# Exploring a minibinder for a Lokiarchaeota Sm protein

The target is an Sm domain-containing protein from Candidatus Lokiarchaeota.

Target sequence: MPPSHDPIATLGTSLGKQVIIKCKRHKTFTGILKSFNTHLNVLLEDVSYAFFERSTEEENAALIEKSENFDRIVLRGDSIVFIGLK

Starting binder sequence: MSSYENLPEYERKRLERAEKIKEIVREKLEKLGVKPKNMKAEILPDGYVAVTFRYEGYTAIIYLPPDEKRLKDEDFLQ

A model of the two together, with the target as the first chain:
């Protein structure tokens, strides 16, 4: 659906649905949108979290992609780059 | 709209600004490894810009505030 002028109303259309959230620092979360507040702090359930870490402790080491799973996670609104809706 | 020449100047300028913002956002998303499809930008009545695009089967949206020129890399890469 086209977006409304209100990001809160737009996000509400996806409650209970799977969303993808791209955060700063190449972090990506996929999960079920459970709740959110007016500051766009978001509660996700059944979360798949993808991120990058250096392969060694050296600062110039190659980055490798890792993933983790969480039952629940809260994302702060100020860390979110975009939210993808289905 | 195939040509903006049939619009009042204020609408033409709004469309031109929206197109510039769209391309800036595309560049920053590509730095994150995101290849947006069907990207559109619309300047809303309150001055916010809504940027929408398709990404991996999702419809993504970014809202940019009117008084904040927050098109810096740190809004996307930090």
């Amino acid at each position: 659906m086209p977006p409304s002028h209100d990001p809160i109303a737009t996000l509400g259309t996806s409650l209970g649905k799977q969303v993808i959230i791209k955060c700063k620092r190449h972090k990506t979360f996929t999960g079920i949108l459970k709740s959110f507040n007016t500051h766009l702090n978001v509660l996700l359930e059944d979360v798949s979290y993808a991120f990058f870490e250096r392969s060694t402790e050296e600062e110039n080491a190659a980055l490798i992609e890792k993933s983790e799973n969480f039952d629940r996670i809260v994302l702060r609104g100020d860390s979110i780059v975009f939210i993808g809706l289905k | 709209m195939s040509s903006y020449e049939n619009l009042p100047e204020y609408e033409r300028k709004r469309l031109e600004r929206a197109e510039k913002i769209k391309e800036i956002v595309r560049e920053k998303l590509e730095k994150l490894g995101v290849k947006p499809k069907n990207m559109k930008a619309e300047i809303l009545p309150d001055g916010y810009v809504a940027v929408t695009f398709r990404y991996e089967g999702y419809t993504a949206i970014i809202y940019l505030p009117p008084d904040e020129k927050r098109l810096k890399d740190e809004d996307f890469l930090q």

All structures and binding outcomes here are computed predictions, and none has been tested by experiment.

## Mutant 1

Problem: The starting design is the first incumbent, the design to beat. Its last residue, Gln78, only grazes target Lys24 and Arg25. With aspartate in place of Gln78, is binding tightened or loosened?

Solution: Seemingly neither, according to the prediction, so Gln78 stays. Asp78 rests against target Arg25 and forms a salt bridge with it. A charge pair at a chain end may gain too little to offset the cost of shedding water and losing mobility.

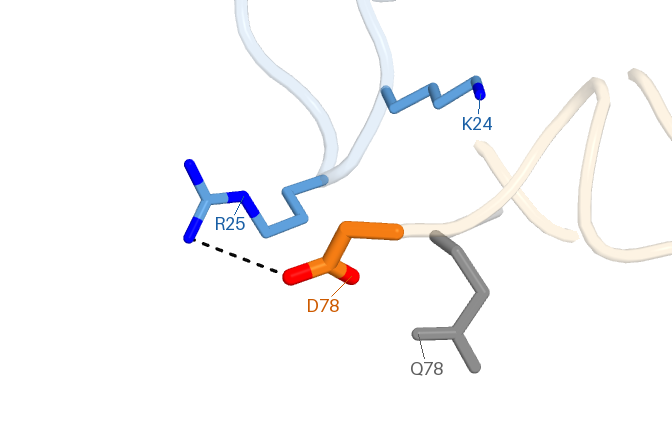
Aspartate in place of binder Gln78, with the old side chain gray, the new one orange, and target Lys24 and Arg25 blue. Here and below, any dashes link polar atoms that lie close in one sampled model; the text goes by what most predictions agree on, which may be fewer bonds.

## Mutant 2

Problem: Ala60, in the binder's third strand, lies against target Phe82. Predict the consequence of phenylalanine in place of Ala60 for target engagement.

Solution: Much weaker engagement is predicted, and Ala60 is retained. The mutant has no reliable modelled position on the target. Probably the space beside target Phe82 accommodates a methyl group but not an aromatic ring.

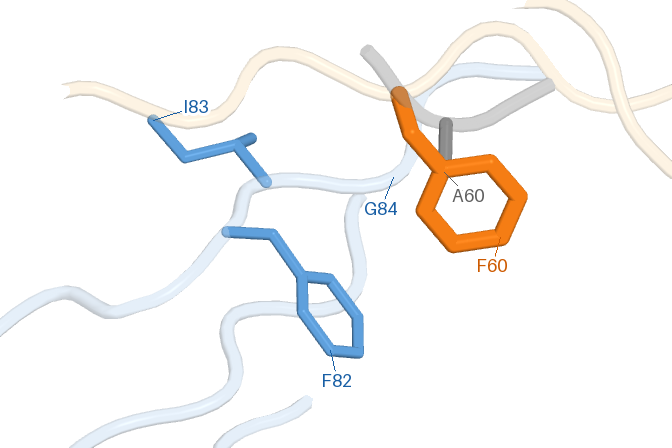
Phenylalanine in place of binder Ala60, with target Phe82, Ile83 and Gly84.

## Mutant 3

Problem: Val34, in a binder loop, touches target Lys22 and Phe82. Which direction does binding move with isoleucine in place of Val34?

Solution: Downward, the prediction says, so valine remains. The new contacts are uncertain. Both side chains are hydrophobic and branched at the beta carbon, which suggests that the extra carbon crowds a snug site.

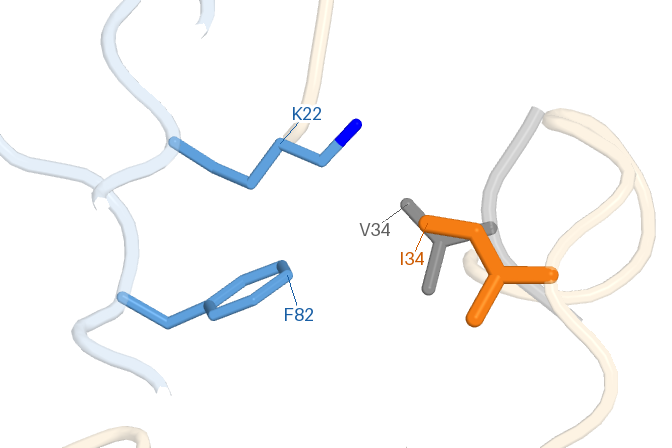
Isoleucine in place of binder Val34, with target Lys22 and Phe82.

## Mutant 4

Problem: Thr52, in the binder's second strand, makes no lasting contact with the target. Is isoleucine in place of Thr52 a neutral change as far as binding goes?

Solution: Yes, it is predicted to be neutral, and the incumbent stands. Ile52 does not engage the target either. Both residues suit a strand, and added hydrophobic surface presumably earns little without a partner.

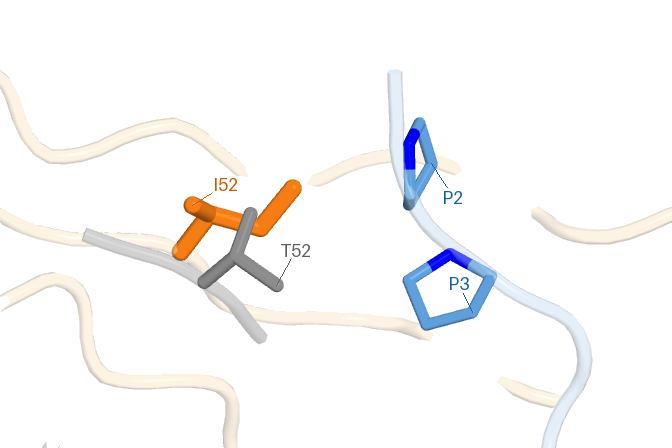
Isoleucine in place of binder Thr52, with target Pro2 and Pro3.

## Mutant 5

Problem: The binder receives arginine in place of Lys31, leucine in place of Ala60 and lysine in place of Phe76. Lys31, in the first helix, brushes target His26, while Ala60 meets target Phe82 and loop residue Phe76 meets target Val81. Report the expected binding outcome relative to the incumbent.

Solution: Likely impaired, and no replacement is kept. No dependable complex emerges, and the blame cannot be assigned. Leucine may crowd position 60, as phenylalanine seemed to, or lysine may bring an unwelcome charge near target Val81.

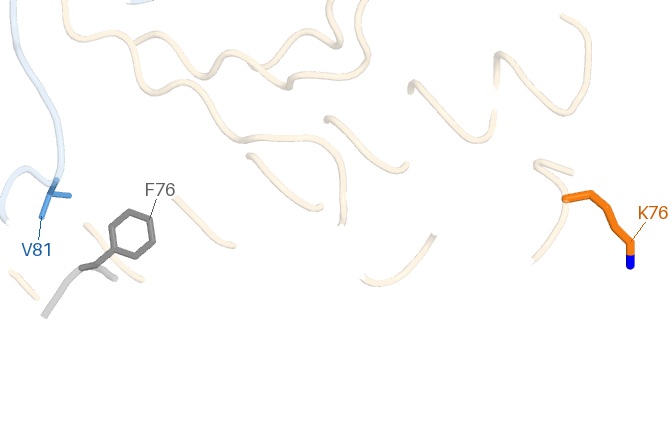
Lysine in place of binder Phe76, overlaid on the earlier design's pose, with target Val81.

## Mutant 6

Problem: This mutant has arginine in place of Lys31, leucine in place of Tyr55 and serine in place of Tyr63. Lys31 skims target His26, and second-strand Tyr55 covers target Ile20 and Phe82. Third-strand Tyr63 leans on target Pro7 and hydrogen-bonds to the target's Thr10 and Ser4 backbone. Is binding tightened or loosened?

Solution: Greatly loosened, by the look of the prediction, so all three are dropped. The binder's placement becomes uncertain. Removing two aromatic rings from the interface is a plausible cause, although no replacement is tested alone here.

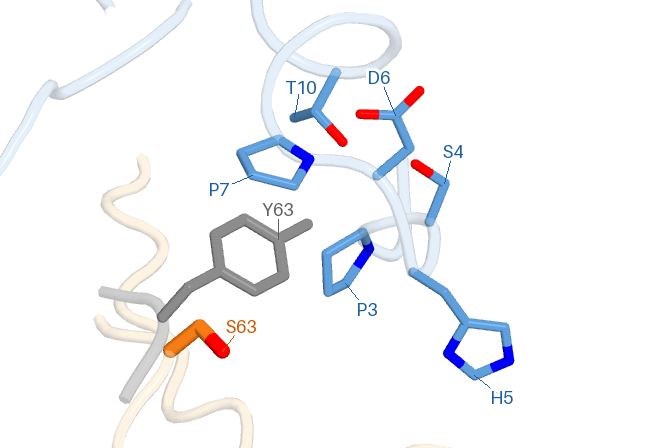
Serine in place of binder Tyr63, overlaid on the earlier design's pose, with target residues including Ser4, Pro7 and Thr10.

## Mutant 7

Problem: Binder Tyr55 lies across target Ile20 and Phe82. Predict the consequence of lysine in place of Tyr55 for target engagement.

Solution: Engagement is expected to be far weaker, and the incumbent is unchanged. There is no trustworthy arrangement to inspect, but a flexible, charged side chain is probably a poor substitute for a flat ring on this hydrophobic patch.

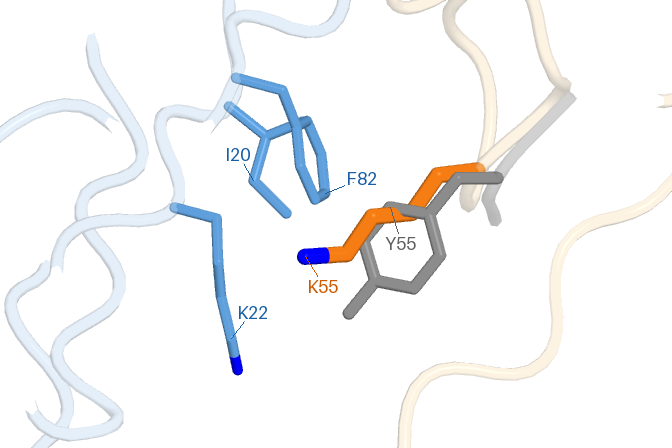
Lysine in place of binder Tyr55, overlaid on the earlier design's pose, with target Ile20, Lys22 and Phe82.

## Mutant 8

Problem: Leu32, in the binder's first helix, contacts target Val81. Which direction does binding move with valine in place of Leu32?

Solution: Predicted binding moves downward, so valine is not adopted. The modelling leaves the contacts unresolved. Valine is shorter than leucine and less comfortable in a helix, so it may fall short of target Val81 or unsettle the local fold.

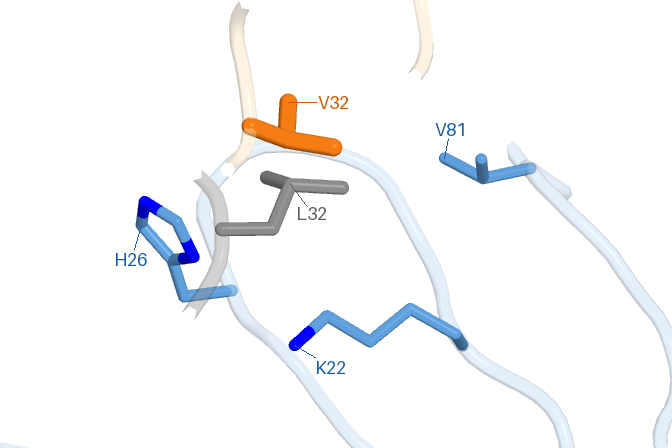
Valine in place of binder Leu32, with target Lys22, His26 and Val81.

## Mutant 9

Problem: Ile61, in the binder's third strand, makes only glancing contact with target Thr10 and Ile83. Is leucine in place of Ile61 a neutral change for binding?

Solution: No, it is predicted to be beneficial, and this mutant becomes the incumbent. Leu61 settles against target Thr10, and its backbone hydrogen-bonds to that of target Ile83. Elsewhere, binder Asp75 gains contact with target Lys24. Moving the side chain's branch away from the backbone may let the binder and target strands pair more closely.

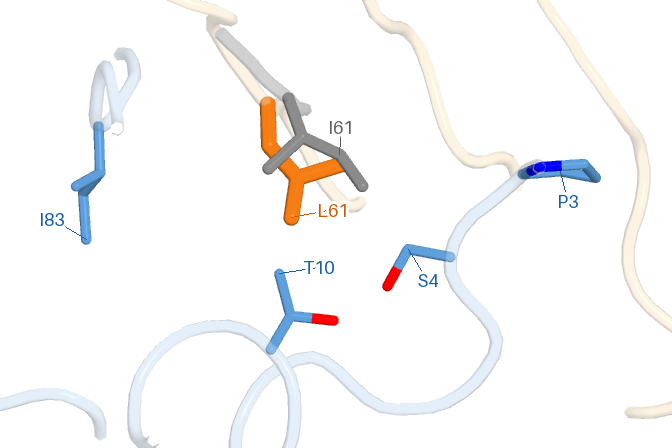
Leucine in place of binder Ile61, with target Pro3, Ser4, Thr10 and Ile83.

## Mutant 10

Problem: Binder Tyr55 still rests on target Ile20 and Phe82. Report the expected binding outcome of tryptophan in place of Tyr55 relative to the incumbent.

Solution: Improved binding is expected, and Trp55 is carried forward with Leu61. It keeps tyrosine's partners and also reaches target Lys22. Meanwhile, binder Tyr63 picks up target Leu40, and binder Tyr58 loses target Val19. The larger ring system probably covers the patch more fully, which fits the poor showing of lysine here.

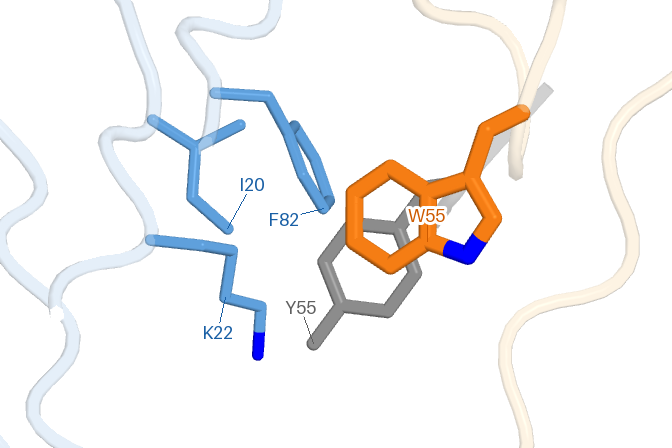
Tryptophan in place of binder Tyr55, with target Ile20, Lys22 and Phe82.

## Mutant 11

Problem: In the incumbent, first-strand Leu44 sits against target Pro7. With arginine in place of Leu44, is binding tightened or loosened?

Solution: Seemingly neither in the model, so Leu44 stays. Arg44 gives up the proline contact and only just reaches target Asp6, without forming a salt bridge. The position appears tolerant, perhaps because it lies at the rim of the interface.

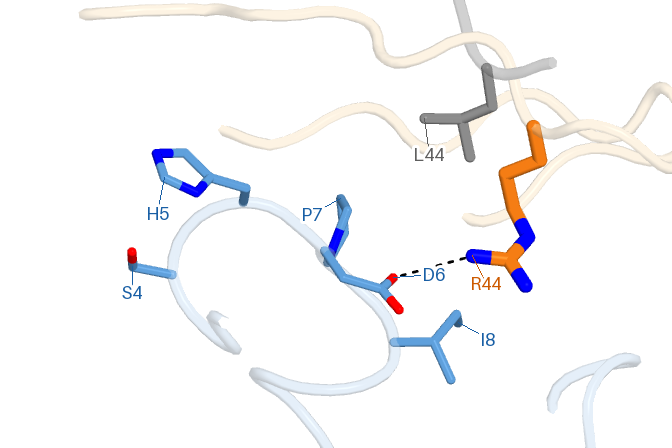
Arginine in place of binder Leu44, with target residues including Asp6 and Pro7.

## Mutant 12

Problem: The binder takes histidine in place of Glu42, valine in place of Phe53 and histidine in place of Gln78. First-strand Glu42 grazes target Pro3 and His5, and second-strand Phe53 presses on target Phe82. The backbone of Gln78 now hydrogen-bonds to that of target Arg25. Predict the consequence for target engagement.

Solution: Far weaker engagement is predicted, and all three are discarded. The mutant cannot be placed with any certainty. Losing the ring beside target Phe82 is a reasonable suspect, but either histidine could contribute.

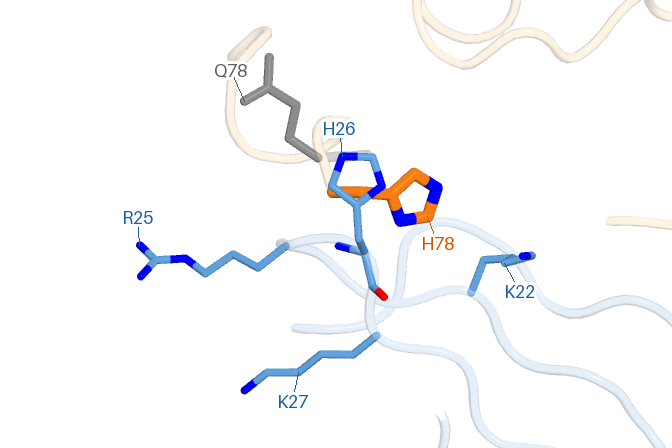
Histidine in place of binder Gln78, overlaid on the earlier design's pose, with target Lys22, Arg25, His26 and Lys27.

## Mutant 13

Problem: Tyr58, in the binder's third strand, spans target Ile20, Gly84, Leu85 and Lys86. Which direction does binding move with isoleucine in place of Tyr58?

Solution: Sharply downward in the prediction, so tyrosine is kept. Ile58 still touches target Gly84 and Lys86 but loses target Ile20 and Leu85. A broad ring can probably lie over the glycine and reach its neighbours in a way that compact isoleucine cannot.

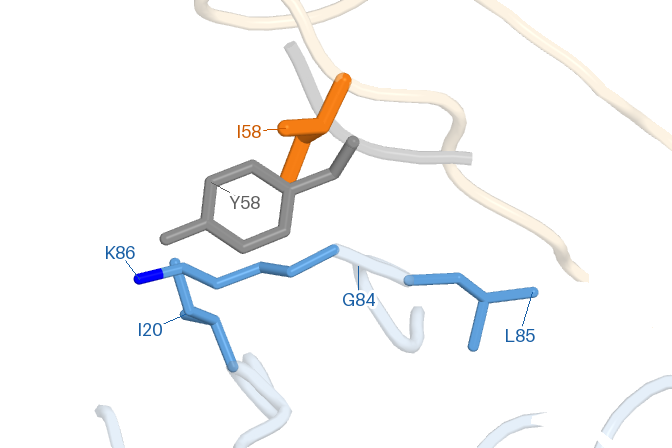
Isoleucine in place of binder Tyr58, with target Ile20, Gly84, Leu85 and Lys86.

## Mutant 14

Problem: This mutant carries methionine in place of Leu32, aspartate in place of Asn38 and serine in place of Ala50. In the incumbent, neither helical Leu32 nor loop residue Asn38 consistently touches the target, while second-strand Ala50 meets target Pro7. Is the combination neutral for binding?

Solution: No, the computed effect is beneficial, and all three enter the incumbent. Met32 reaches target Val81, Ser50 keeps the contact with target Pro7, and Asp38 has no stable partner on the target. Methionine's reach is an appealing explanation, given the setback with the shorter valine, but its share cannot be separated from the others.

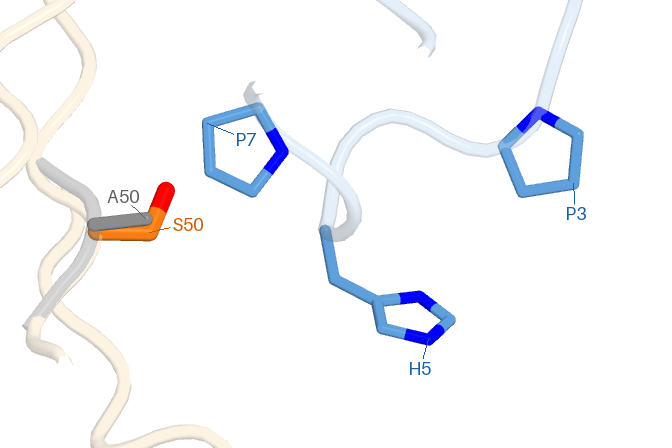
Serine in place of binder Ala50, with target Pro3, His5 and Pro7.

## Mutant 15

Problem: Phe76, in the binder's terminal loop, rests on target Val81. Report the expected binding outcome of isoleucine in place of Phe76 relative to the incumbent.

Solution: Likely improved, by the prediction, and Ile76 is adopted. It has no persistent target contact itself. Instead, binder Leu77 now meets target Val81, and binder Gln78 gains a backbone hydrogen bond to target Lys24. Removing the bulky ring may let the tail settle more favorably. Lysine also removed it, but alongside other replacements that could have masked any benefit.

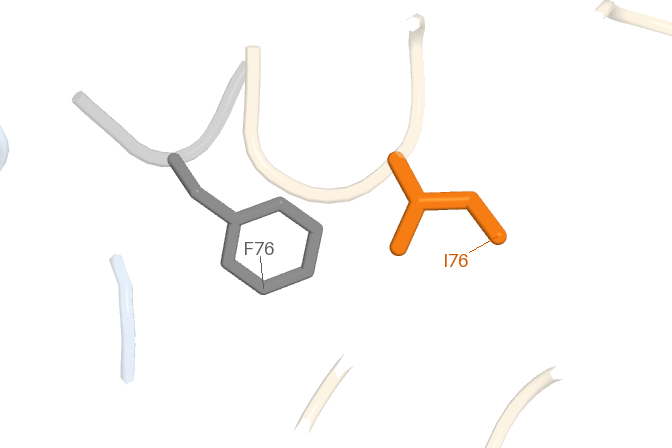
Isoleucine in place of binder Phe76, with the old binder overlaid on the new pose and no target residue near enough to draw.

## Mutant 16

Problem: Binder Trp55 covers target Ile20, Lys22 and Phe82. With isoleucine in place of Trp55, is binding tightened or loosened?

Solution: Greatly loosened, by the look of the model, so Trp55 remains. Ile55 holds on to target Phe82 alone, and binder Ser50 loses target Pro7. Hydrophobicity by itself seems insufficient. The results with tyrosine, tryptophan, lysine and, less directly, leucine also fit a need for a broad aromatic face.

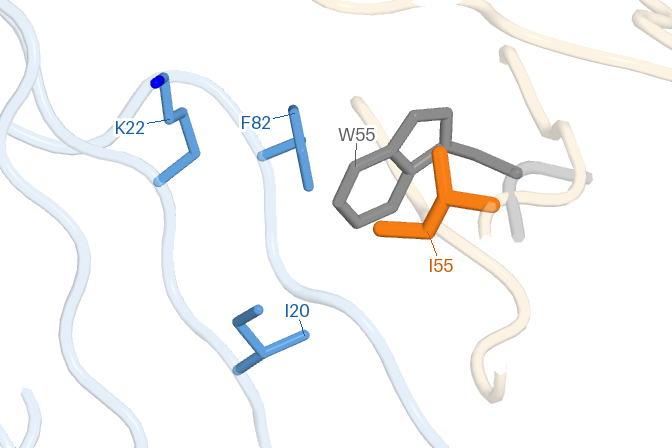
Isoleucine in place of binder Trp55, with target Ile20, Lys22 and Phe82.

## What the target wants from a binder

The best design is mutant 15, which is predicted to bind far better than the starting design. It carries Met32, Asp38, Ser50, Trp55, Leu61 and Ile76.

Final binder sequence: MSSYENLPEYERKRLERAEKIKEIVREKLEKMGVKPKDMKAEILPDGYVSVTFRWEGYTALIYLPPDEKRLKDEDILQ

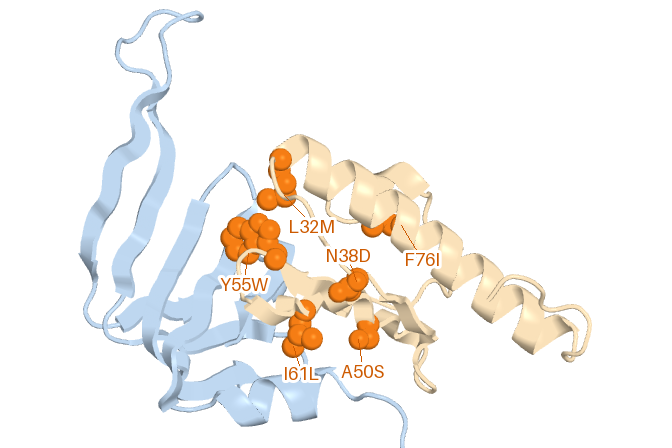
The whole final complex, with the target pale blue, the binder pale orange and side chains that differ from the start as orange spheres.

The predictions favor a hydrophobic enclosure around target Phe82, formed by binder Leu29, Val34, Phe53, Trp55, Ala60 and Ile62. Within it, they prefer a large aromatic at position 55, a small residue at 60, and valine over isoleucine at 34. Nearby, they favor the ring of binder Tyr58 across target Ile20 and Gly84 to Lys86.

The favored design also pairs strands, with the backbones of binder Thr59 and Leu61 bonding to target Leu85 and Ile83, respectively. Leucine suits position 61 better than isoleucine and finally touches target Thr10, Leu11 and Leu85. On one flank, binder Tyr63 covers target Pro7, Ile8 and Leu40. On the other, hydrophobic binder Met32 and Leu77 meet target Val81, with isoleucine preferred to phenylalanine at binder position 76.

The predictions argue against removing the binder's rings at 55 and 58, enlarging 60 or 34, or shortening 32. They also suggest keeping Phe53 and Tyr63, although that evidence comes only from combined replacements. New charges at binder positions 44 and 78 bring no predicted gain, even when a salt bridge forms.